Interviewer: One arginine on this target's helical face is approached by several binder side chains at once, in a patch crowded with positive charge. The target is the protein component of bacterial ribonuclease P, and the binder is a 72-residue minibinder.

Target sequence: MAATGQRQAGRRGQRRRLSHSADFDRAFREGRSFATRHLVLHVFLRSEADAPADDPLAPRLGVSVGRRVGGAVERNRVKRLLREAFWMVAPSLPPTHDFVLVARSEAAELARAGGEQAFEQALRELVVEAGLSG

Starting binder: QFPAVAVFDDDDYLVFIYLRDYEEGSKDRPDYVEVETYYYRLENGTLTLVDTDPDVMPRSEAYELFEEFVNQ

Predicted complex (target, then binder):
């Protein structure tokens, strides 16, 4: 298989985020959850009413990194790395879902040891567990 | 005065956090503030804005975050 990765992944689909606490709450309460030692992935199938009007087949991502992960700079870095990892995996994910990634306290160690690639691997494991990779 | 802080993280991103201590855009929640995080990449002497992360949170939470960020 050719290794011609997406040279403009961000332009292929807009990186949409969950921007309201209600959307996070819904994913937490009504979605399915899957966890590793480092991350929790919540997956929620959207209704048509919640689909983005300009791109109804676009996944949305929320990221939650609590104080147990570390100080503010470290939490900020973990959040950015999780977004980067998610959007690298996103082309293989169902577009009709909202996703929330929650960093567990062990995520800081993973970020220091392996950065974005380590989170990408952890996320792919969760995607398999969730039955979303085919 | 607008609270703001900038630091480089371990990946050479310049992370700029901007706190708005005004009620801009949130008349229904006077105790909330906007917190915007900007990510710049430094390459060959040029800073390029590569991502933003807007958020809305209670004022007390935002000030705590700012103080923690400044004291890192």
């Amino acid at each position: 298989m050719a290794a011609t990765g997406q040279r403009q992944a961000g332009r292929r689909g807009q990186r949409r985020r969950l921007s309201h606490s209600a959307d996070f709450d819904r994913a937490f309460r009504e979605g399915r959850s899957f966890a590793t030692r480092h991350l929790v992935l919540h997956v929620f199938l959207r209704s048509e009413a919640d689909a983005p009007a300009d791109d109804p087949l676009a996944p949305r991502l929320g990221v939650s990194v609590g104080r147990r992960v570390g100080g503010a700079v470290e939490r900020n870095r973990v959040k950015r790395l999780l977004r980067e990892a998610f959007w690298m995996v996103a082309p293989s994910l169902p577009p009709t879902h909202d996703f929330v990634l929650v960093a567990r306290s062990e995520a800081a160690e993973l970020a220091r040891a392996g950065g974005e690639q380590a989170f990408e691997q952890a996320l792919r494991e969760l995607v398999v567990e969730a039955g979303l990779s085919g | 005065q607008f609270p703001a802080v900038a630091v480089f993280d371990d990946d050479d991103y310049l992370v700029f956090i901007y706190l708005r201590d005004y009620e801009e855009g949130s008349k229904d929640r006077p105790d909330y503030v906007e917190v915007e995080t900007y990510y710049y990449r430094l390459e060959n002497g040029t800073l390029t804005l590569v991502d933003t992360d807007p958020d809305v949170m209670p004022r007390s939470e935002a000030y705590e975050l700012f103080e923690e960020f400044v004291n890192q």

How do the two meet?

Designer: That residue is the target's Arg80, met by the binder's Asp9, Asp11, Tyr13 and Tyr39. The binder's fourth strand faces the target's Arg17, Lys79 and Arg83, while its helix lies against Arg67, Ala72, Val73 and Arg75. All structures and binding effects here are computed, with no experimental measurements behind them.

Interviewer: What does E64R do in the binder's helix?

Designer: It is expected to reduce affinity. Glu64 forms a salt bridge with the target's Arg67, and the replacement puts like charges together. Repulsion is a plausible cause, though the variant has no reliable docked structure to inspect.

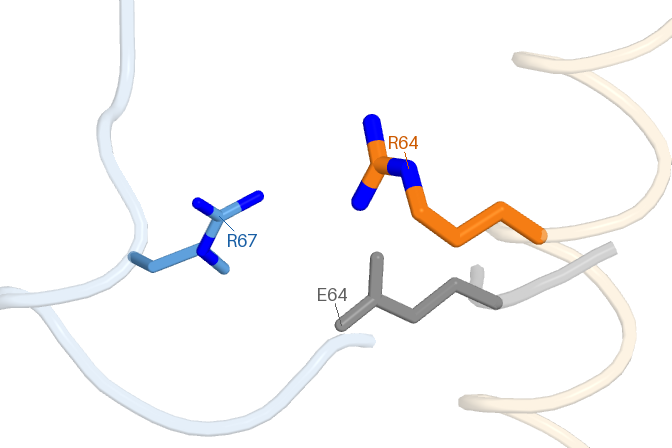
E64R beside the target's Arg67, with the old side chain gray, the new one orange and target residues blue, as in all close-ups. Only one of the repeated predictions is pictured each time, with dashes for its possible hydrogen bonds; the text follows the consensus of the predictions, so the two can differ.

Interviewer: What about Y13E with Y39K, on the second and third strands?

Designer: Predicted affinity is much lower. Both tyrosines lie against the target's Arg80, and Tyr39 also hydrogen-bonds to its Asn76. The variant cannot be placed with confidence. Losing two rings and bringing lysine near arginine could each hurt.

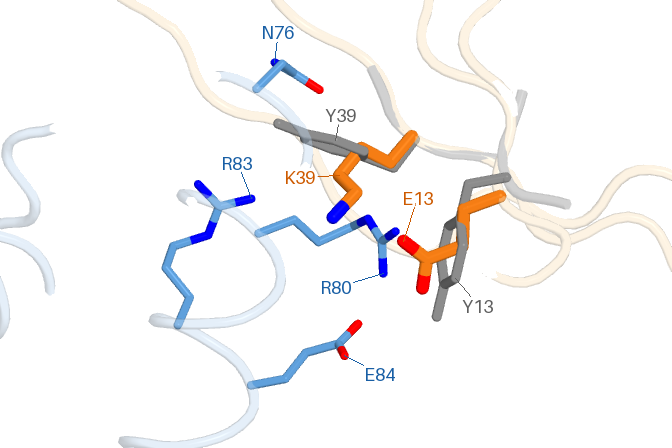
Y13E and Y39K overlaid on the earlier pose, near the target's Asn76, Arg80 and Arg83.

Interviewer: And Y13K alone?

Designer: That is predicted to diminish binding sharply, and the docking is again uncertain. An aromatic ring offers the target's Arg80 a broad surface to rest on, whereas lysine offers a competing positive charge, which probably explains the loss.

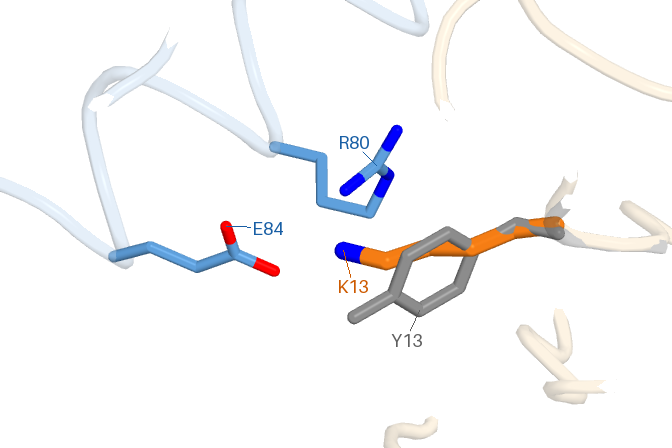
Y13K overlaid on the earlier pose, with the target's Arg80 and Glu84.

Interviewer: How does E68D fare in the helix?

Designer: It is a poorer predicted binder. Glu68 bridges the target's Arg67 and Arg75, touches Ala72 and hydrogen-bonds to that alanine's backbone. Aspartate keeps the charge but is one carbon shorter. No dependable pose emerges, so insufficient reach is an inference.

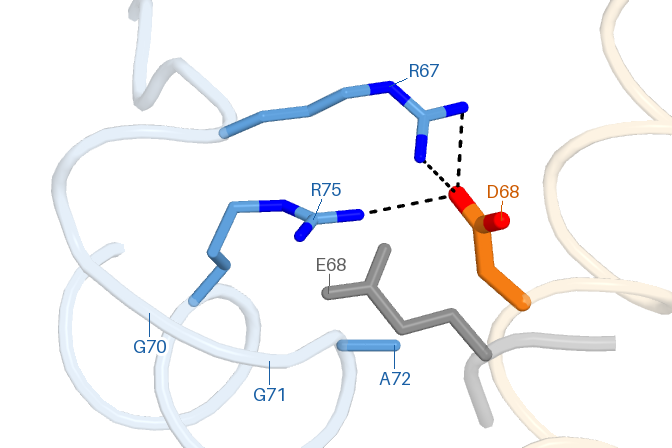
E68D with the target's Arg67, Ala72 and Arg75.

Interviewer: And D53E, on the fourth strand?

Designer: Predicted affinity is essentially unchanged, so the baseline, the best design so far, stays. Asp53 forms salt bridges with the target's Arg17, Lys79 and Arg83. Glutamate keeps the last two and rests against all three, suggesting these flexible partners accommodate the extra length.

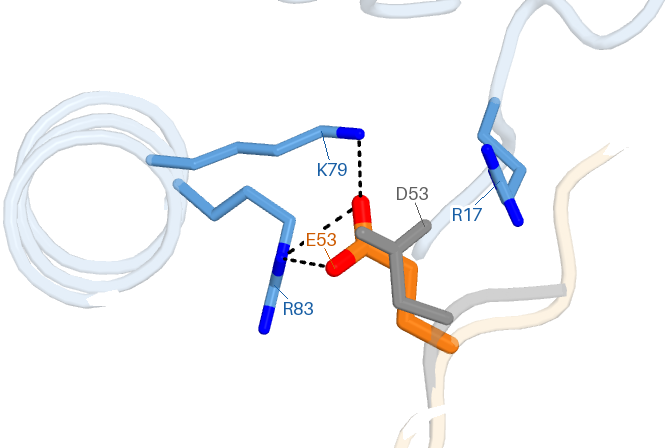
D53E among the target's Arg17, Lys79 and Arg83.

Interviewer: What happens when Y39F accompanies E68D?

Designer: The variant is far inferior by the score and has no trustworthy pose. Phenylalanine lacks the hydroxyl that lets Tyr39 hydrogen-bond to the target's Asn76. Since E68D alone costs less, losing that polar group may add to the damage.

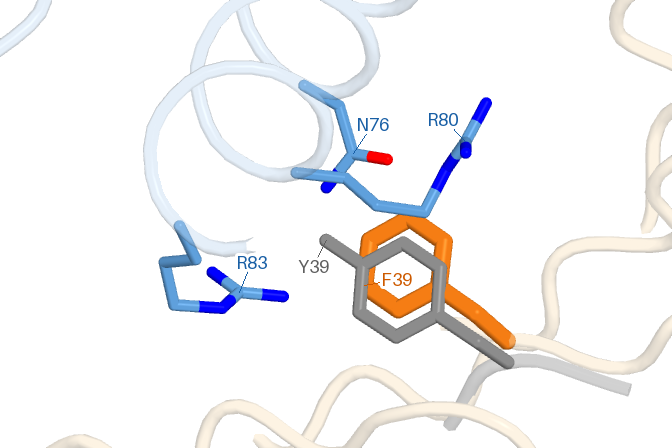
Y39F overlaid on the earlier pose, near the target's Asn76, Arg80 and Arg83.

Interviewer: What about Y13F with P54H?

Designer: This pair is expected to enhance affinity, and it becomes the baseline. Phe13 lies on the target's Arg80 as tyrosine does, so the hydroxyl seems dispensable here. On the fourth strand, Pro54 only grazes the target's Arg17, and His54 makes no lasting contact. The contacts don't explain the gain, and neither replacement can take sole credit.

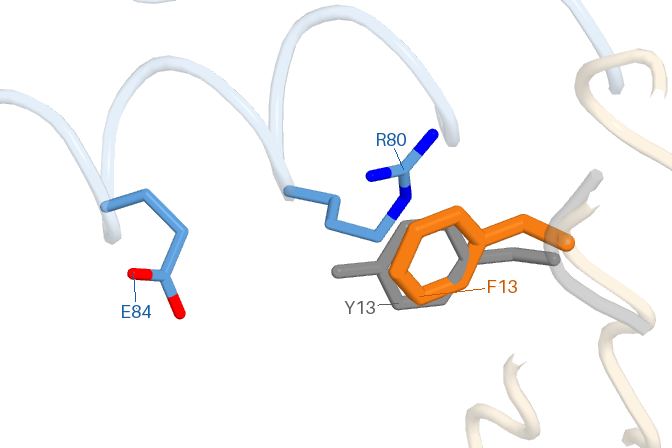
Y13F beside the target's Arg80 and Glu84.

Interviewer: From that baseline, what do T52Q and D53E do?

Designer: They are predicted to diminish binding greatly. Thr52's backbone hydrogen bond to the target's Arg17 disappears, and Glu53 bridges only Arg83. The binder's Asp9 also loses the target's Arg77 and Arg80, despite new contacts forming elsewhere. D53E alone is neutral in the starting design, which casts suspicion on Gln52 or the combination.

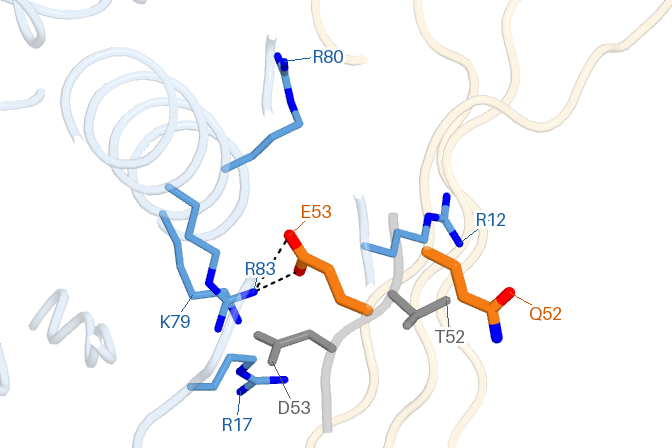
T52Q and D53E with the target's Arg12, Arg17, Lys79 and Arg83.

Interviewer: How about L65A, in the helix?

Designer: Predicted affinity is lower. Leu65 brushes the target's Ala72 and Arg75, while alanine brushes only Ala72, and the binder's Asp10 loses its packing against the target's Arg77. Leucine may fill the interface edge or support the helix.

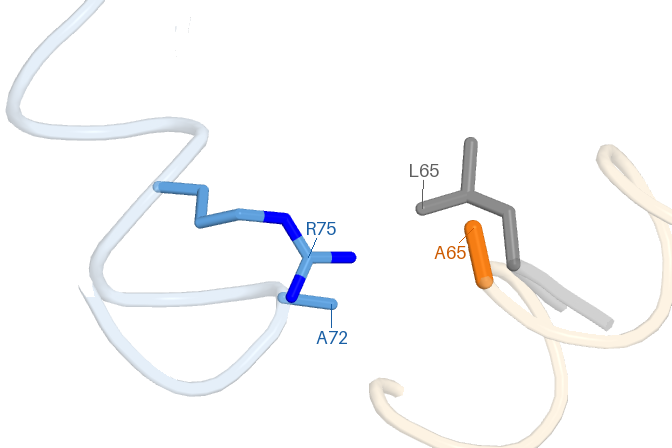
L65A near the target's Ala72 and Arg75.

Interviewer: And T37V together with E64K?

Designer: That makes a much poorer predicted binder, with no settled docking. Thr37, on the third strand, lightly contacts the target's Asn76, and valine removes its hydroxyl. Lys64 reverses the charge facing the target's Arg67, echoing E64R, but the two effects cannot be separated.

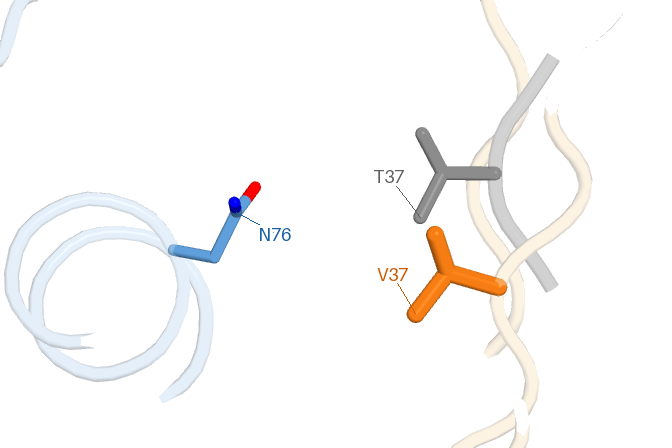
T37V beside the target's Asn76.

Interviewer: What comes of D10V with D53Y?

Designer: The variant is about level by the score and isn't kept. In the binder's loop, Asp10's salt bridge to the target's Arg77 gives way to valine packing on Val73 and Arg77. Tyr53 trades three salt bridges for packing on the target's Arg17 and Arg83. The binder shifts, its Phe8 gaining contacts and its Asp9 losing them, so new packing may offset the lost charges.

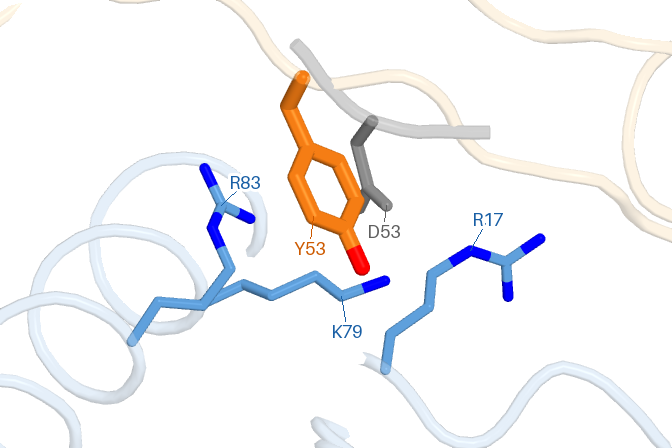
D53Y with the target's Arg17, Lys79 and Arg83.

Interviewer: What about Y39Q with E68Y?

Designer: Together they are expected to reduce affinity substantially. Tyrosine cannot reproduce Glu68's salt bridges to the target's Arg67 and Arg75, and glutamine removes the ring lying against its Asn76 and Arg80. With the binder's placement uncertain, the blame stays undivided.

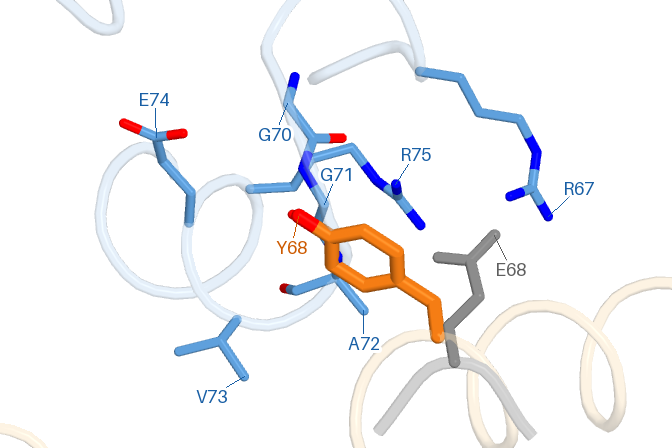
E68Y overlaid on the earlier pose, near the target's Arg67, Ala72 and Arg75.

Interviewer: And E68Q by itself?

Designer: It is inferior by the score. Glutamine has glutamate's length, still touches the target's Ala72 and hydrogen-bonds to its backbone, but both salt bridges vanish. Taken with E68D, this suggests the position needs charge as well as reach.

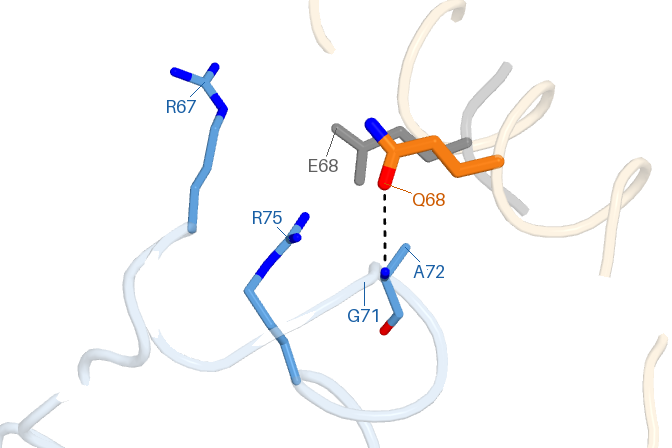
E68Q with the target's Arg67, Ala72 and Arg75.

Interviewer: How does D53Y do when paired with D10Q?

Designer: This variant is predicted to diminish binding. Gln10 gives up the salt bridge to the target's Arg77 but hydrogen-bonds to Asn76, Arg80 and the Val73 backbone. Tyr53 packs only on the target's Arg83, and the binder's Asp9 loses its Arg80 bridge. The added hydrogen bonds apparently fail to cover those losses.

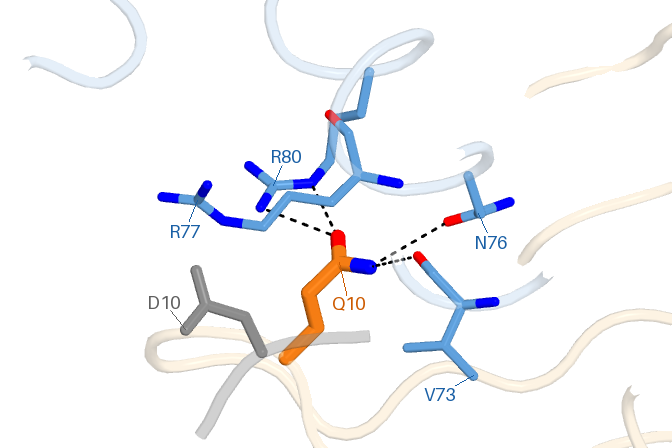
D10Q among the target's Val73, Asn76, Arg77 and Arg80.

Interviewer: What do D51K and D53G do on the fourth strand?

Designer: Predicted affinity is far lower, and no convincing complex forms. Both aspartates pair with the target's Arg17, and Asp53 also with Lys79 and Arg83. Lysine likely repels that cluster, while glycine offers neither charge nor packing and may loosen the strand.

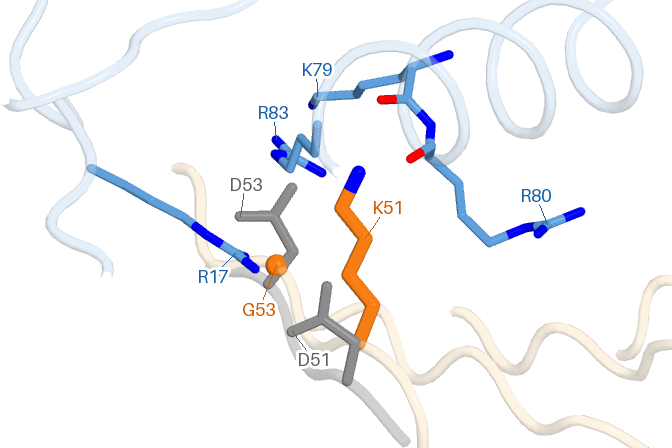
D51K and D53G overlaid on the earlier pose, near the target's Arg17, Lys79 and Arg83.

Interviewer: And F8L combined with E68D?

Designer: The result is a poorer predicted binder. On the first strand, Phe8 skims the target's Val73, while leucine has no stable contact. Asp68 only just reaches the target's Ala72 and Arg75 and forms neither salt bridge, supporting the idea that it is too short.

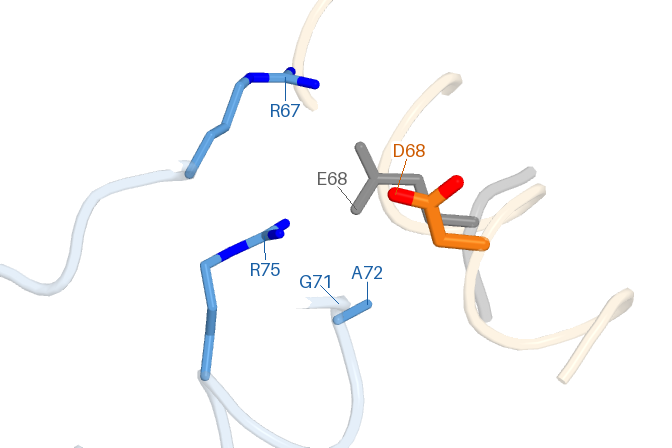
E68D near the target's Arg67, Ala72 and Arg75.

Interviewer: What does Y39N do?

Designer: It is predicted to boost binding greatly and becomes the baseline. Asn39 keeps the hydrogen bond to the target's Asn76 and adds one to Arg80, which it still packs against. The binder's Asp51 now touches Arg80 too, although Asp9 and Asp10 stop packing on the target's Arg77. A compact amide seems to fit between its two partners better than tyrosine. Lysine, phenylalanine and glutamine appear here only alongside other replacements, so their individual effects remain uncertain.

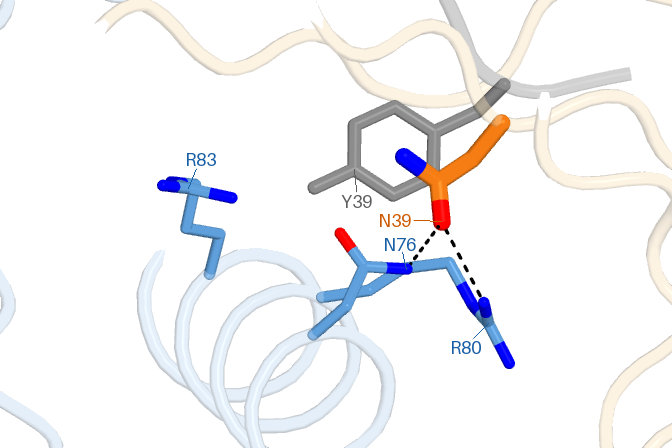
Y39N with the target's Asn76, Arg80 and Arg83.

Interviewer: What about V15Y, on the second strand?

Designer: It is expected to reduce affinity markedly. Val15 makes only glancing contact with the target's Asn76 and Arg80. Tyrosine packs on the first and hydrogen-bonds to the second, but the binder's Asn39 loses both hydrogen bonds and Asp51 loses its Arg80 packing. The ring probably crowds out a better arrangement.

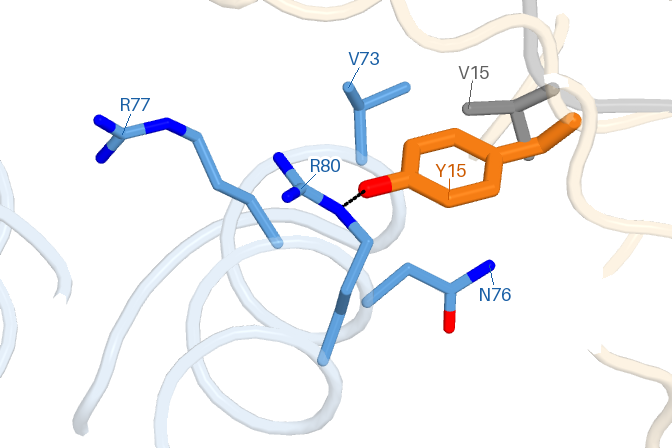
V15Y near the target's Asn76, Arg77 and Arg80.

Interviewer: And E68Q on the Asn39 baseline?

Designer: Here it is far inferior by the score. Glu68's links to the target's Arg67, Ala72 and Arg75 all go, and glutamine holds no persistent contact. The binder moves, and although it gains some packing, its Asp11 loses salt bridges to the target's Arg77 and Arg80. Glu68 seems to anchor the whole orientation.

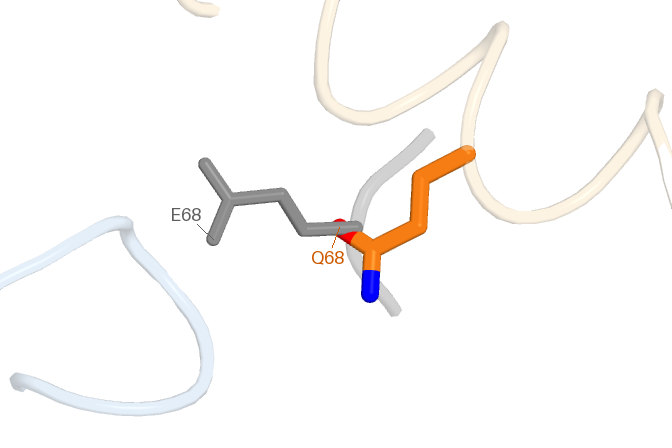
E68Q with the old binder overlaid on the new pose, where no target residue is near enough to draw.

Interviewer: Which design comes out best overall?

Designer: The one carrying Y13F, Y39N and P54H. It is a far better predicted binder than the start, with a confidently modelled interface.

Final binder: QFPAVAVFDDDDFLVFIYLRDYEEGSKDRPDYVEVETYNYRLENGTLTLVDTDHDVMPRSEAYELFEEFVNQ

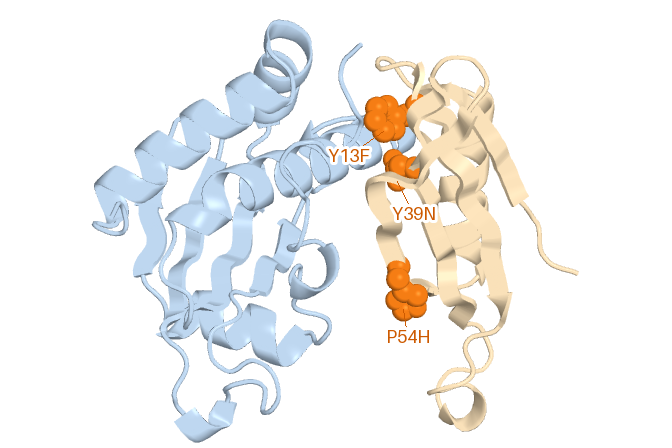
The final complex, with the target pale blue, the binder pale orange and the replaced side chains as orange spheres.

Interviewer: So what does this target want from a binder?

Designer: The predictions favor an acidic face with a close fit around the target's Arg80: a ring at binder position 13, asparagine at 39 reaching both Arg80 and Asn76, and a small neighbor at 15. The binder's Asp9 and Asp11 supply salt bridges to Arg80, with Asp11 also engaging Arg77.

On one side, the binder's Asp51, Thr52 backbone and Asp53 hold the target's Arg17, Lys79 and Arg83, with some freedom at position 53. On the other, position 68 needs glutamate's length and charge for the target's Arg67 and Arg75. The binder's Glu61 also bridges Arg67 in the final model, while Leu65 and Phe69 cover the small hydrophobic patch of Ala72 and Val73.

The predictions disfavor positive charges facing these arginines, shortening or neutralizing Glu68, trimming Leu65, and adding bulk that disrupts Asn39's hydrogen bonds.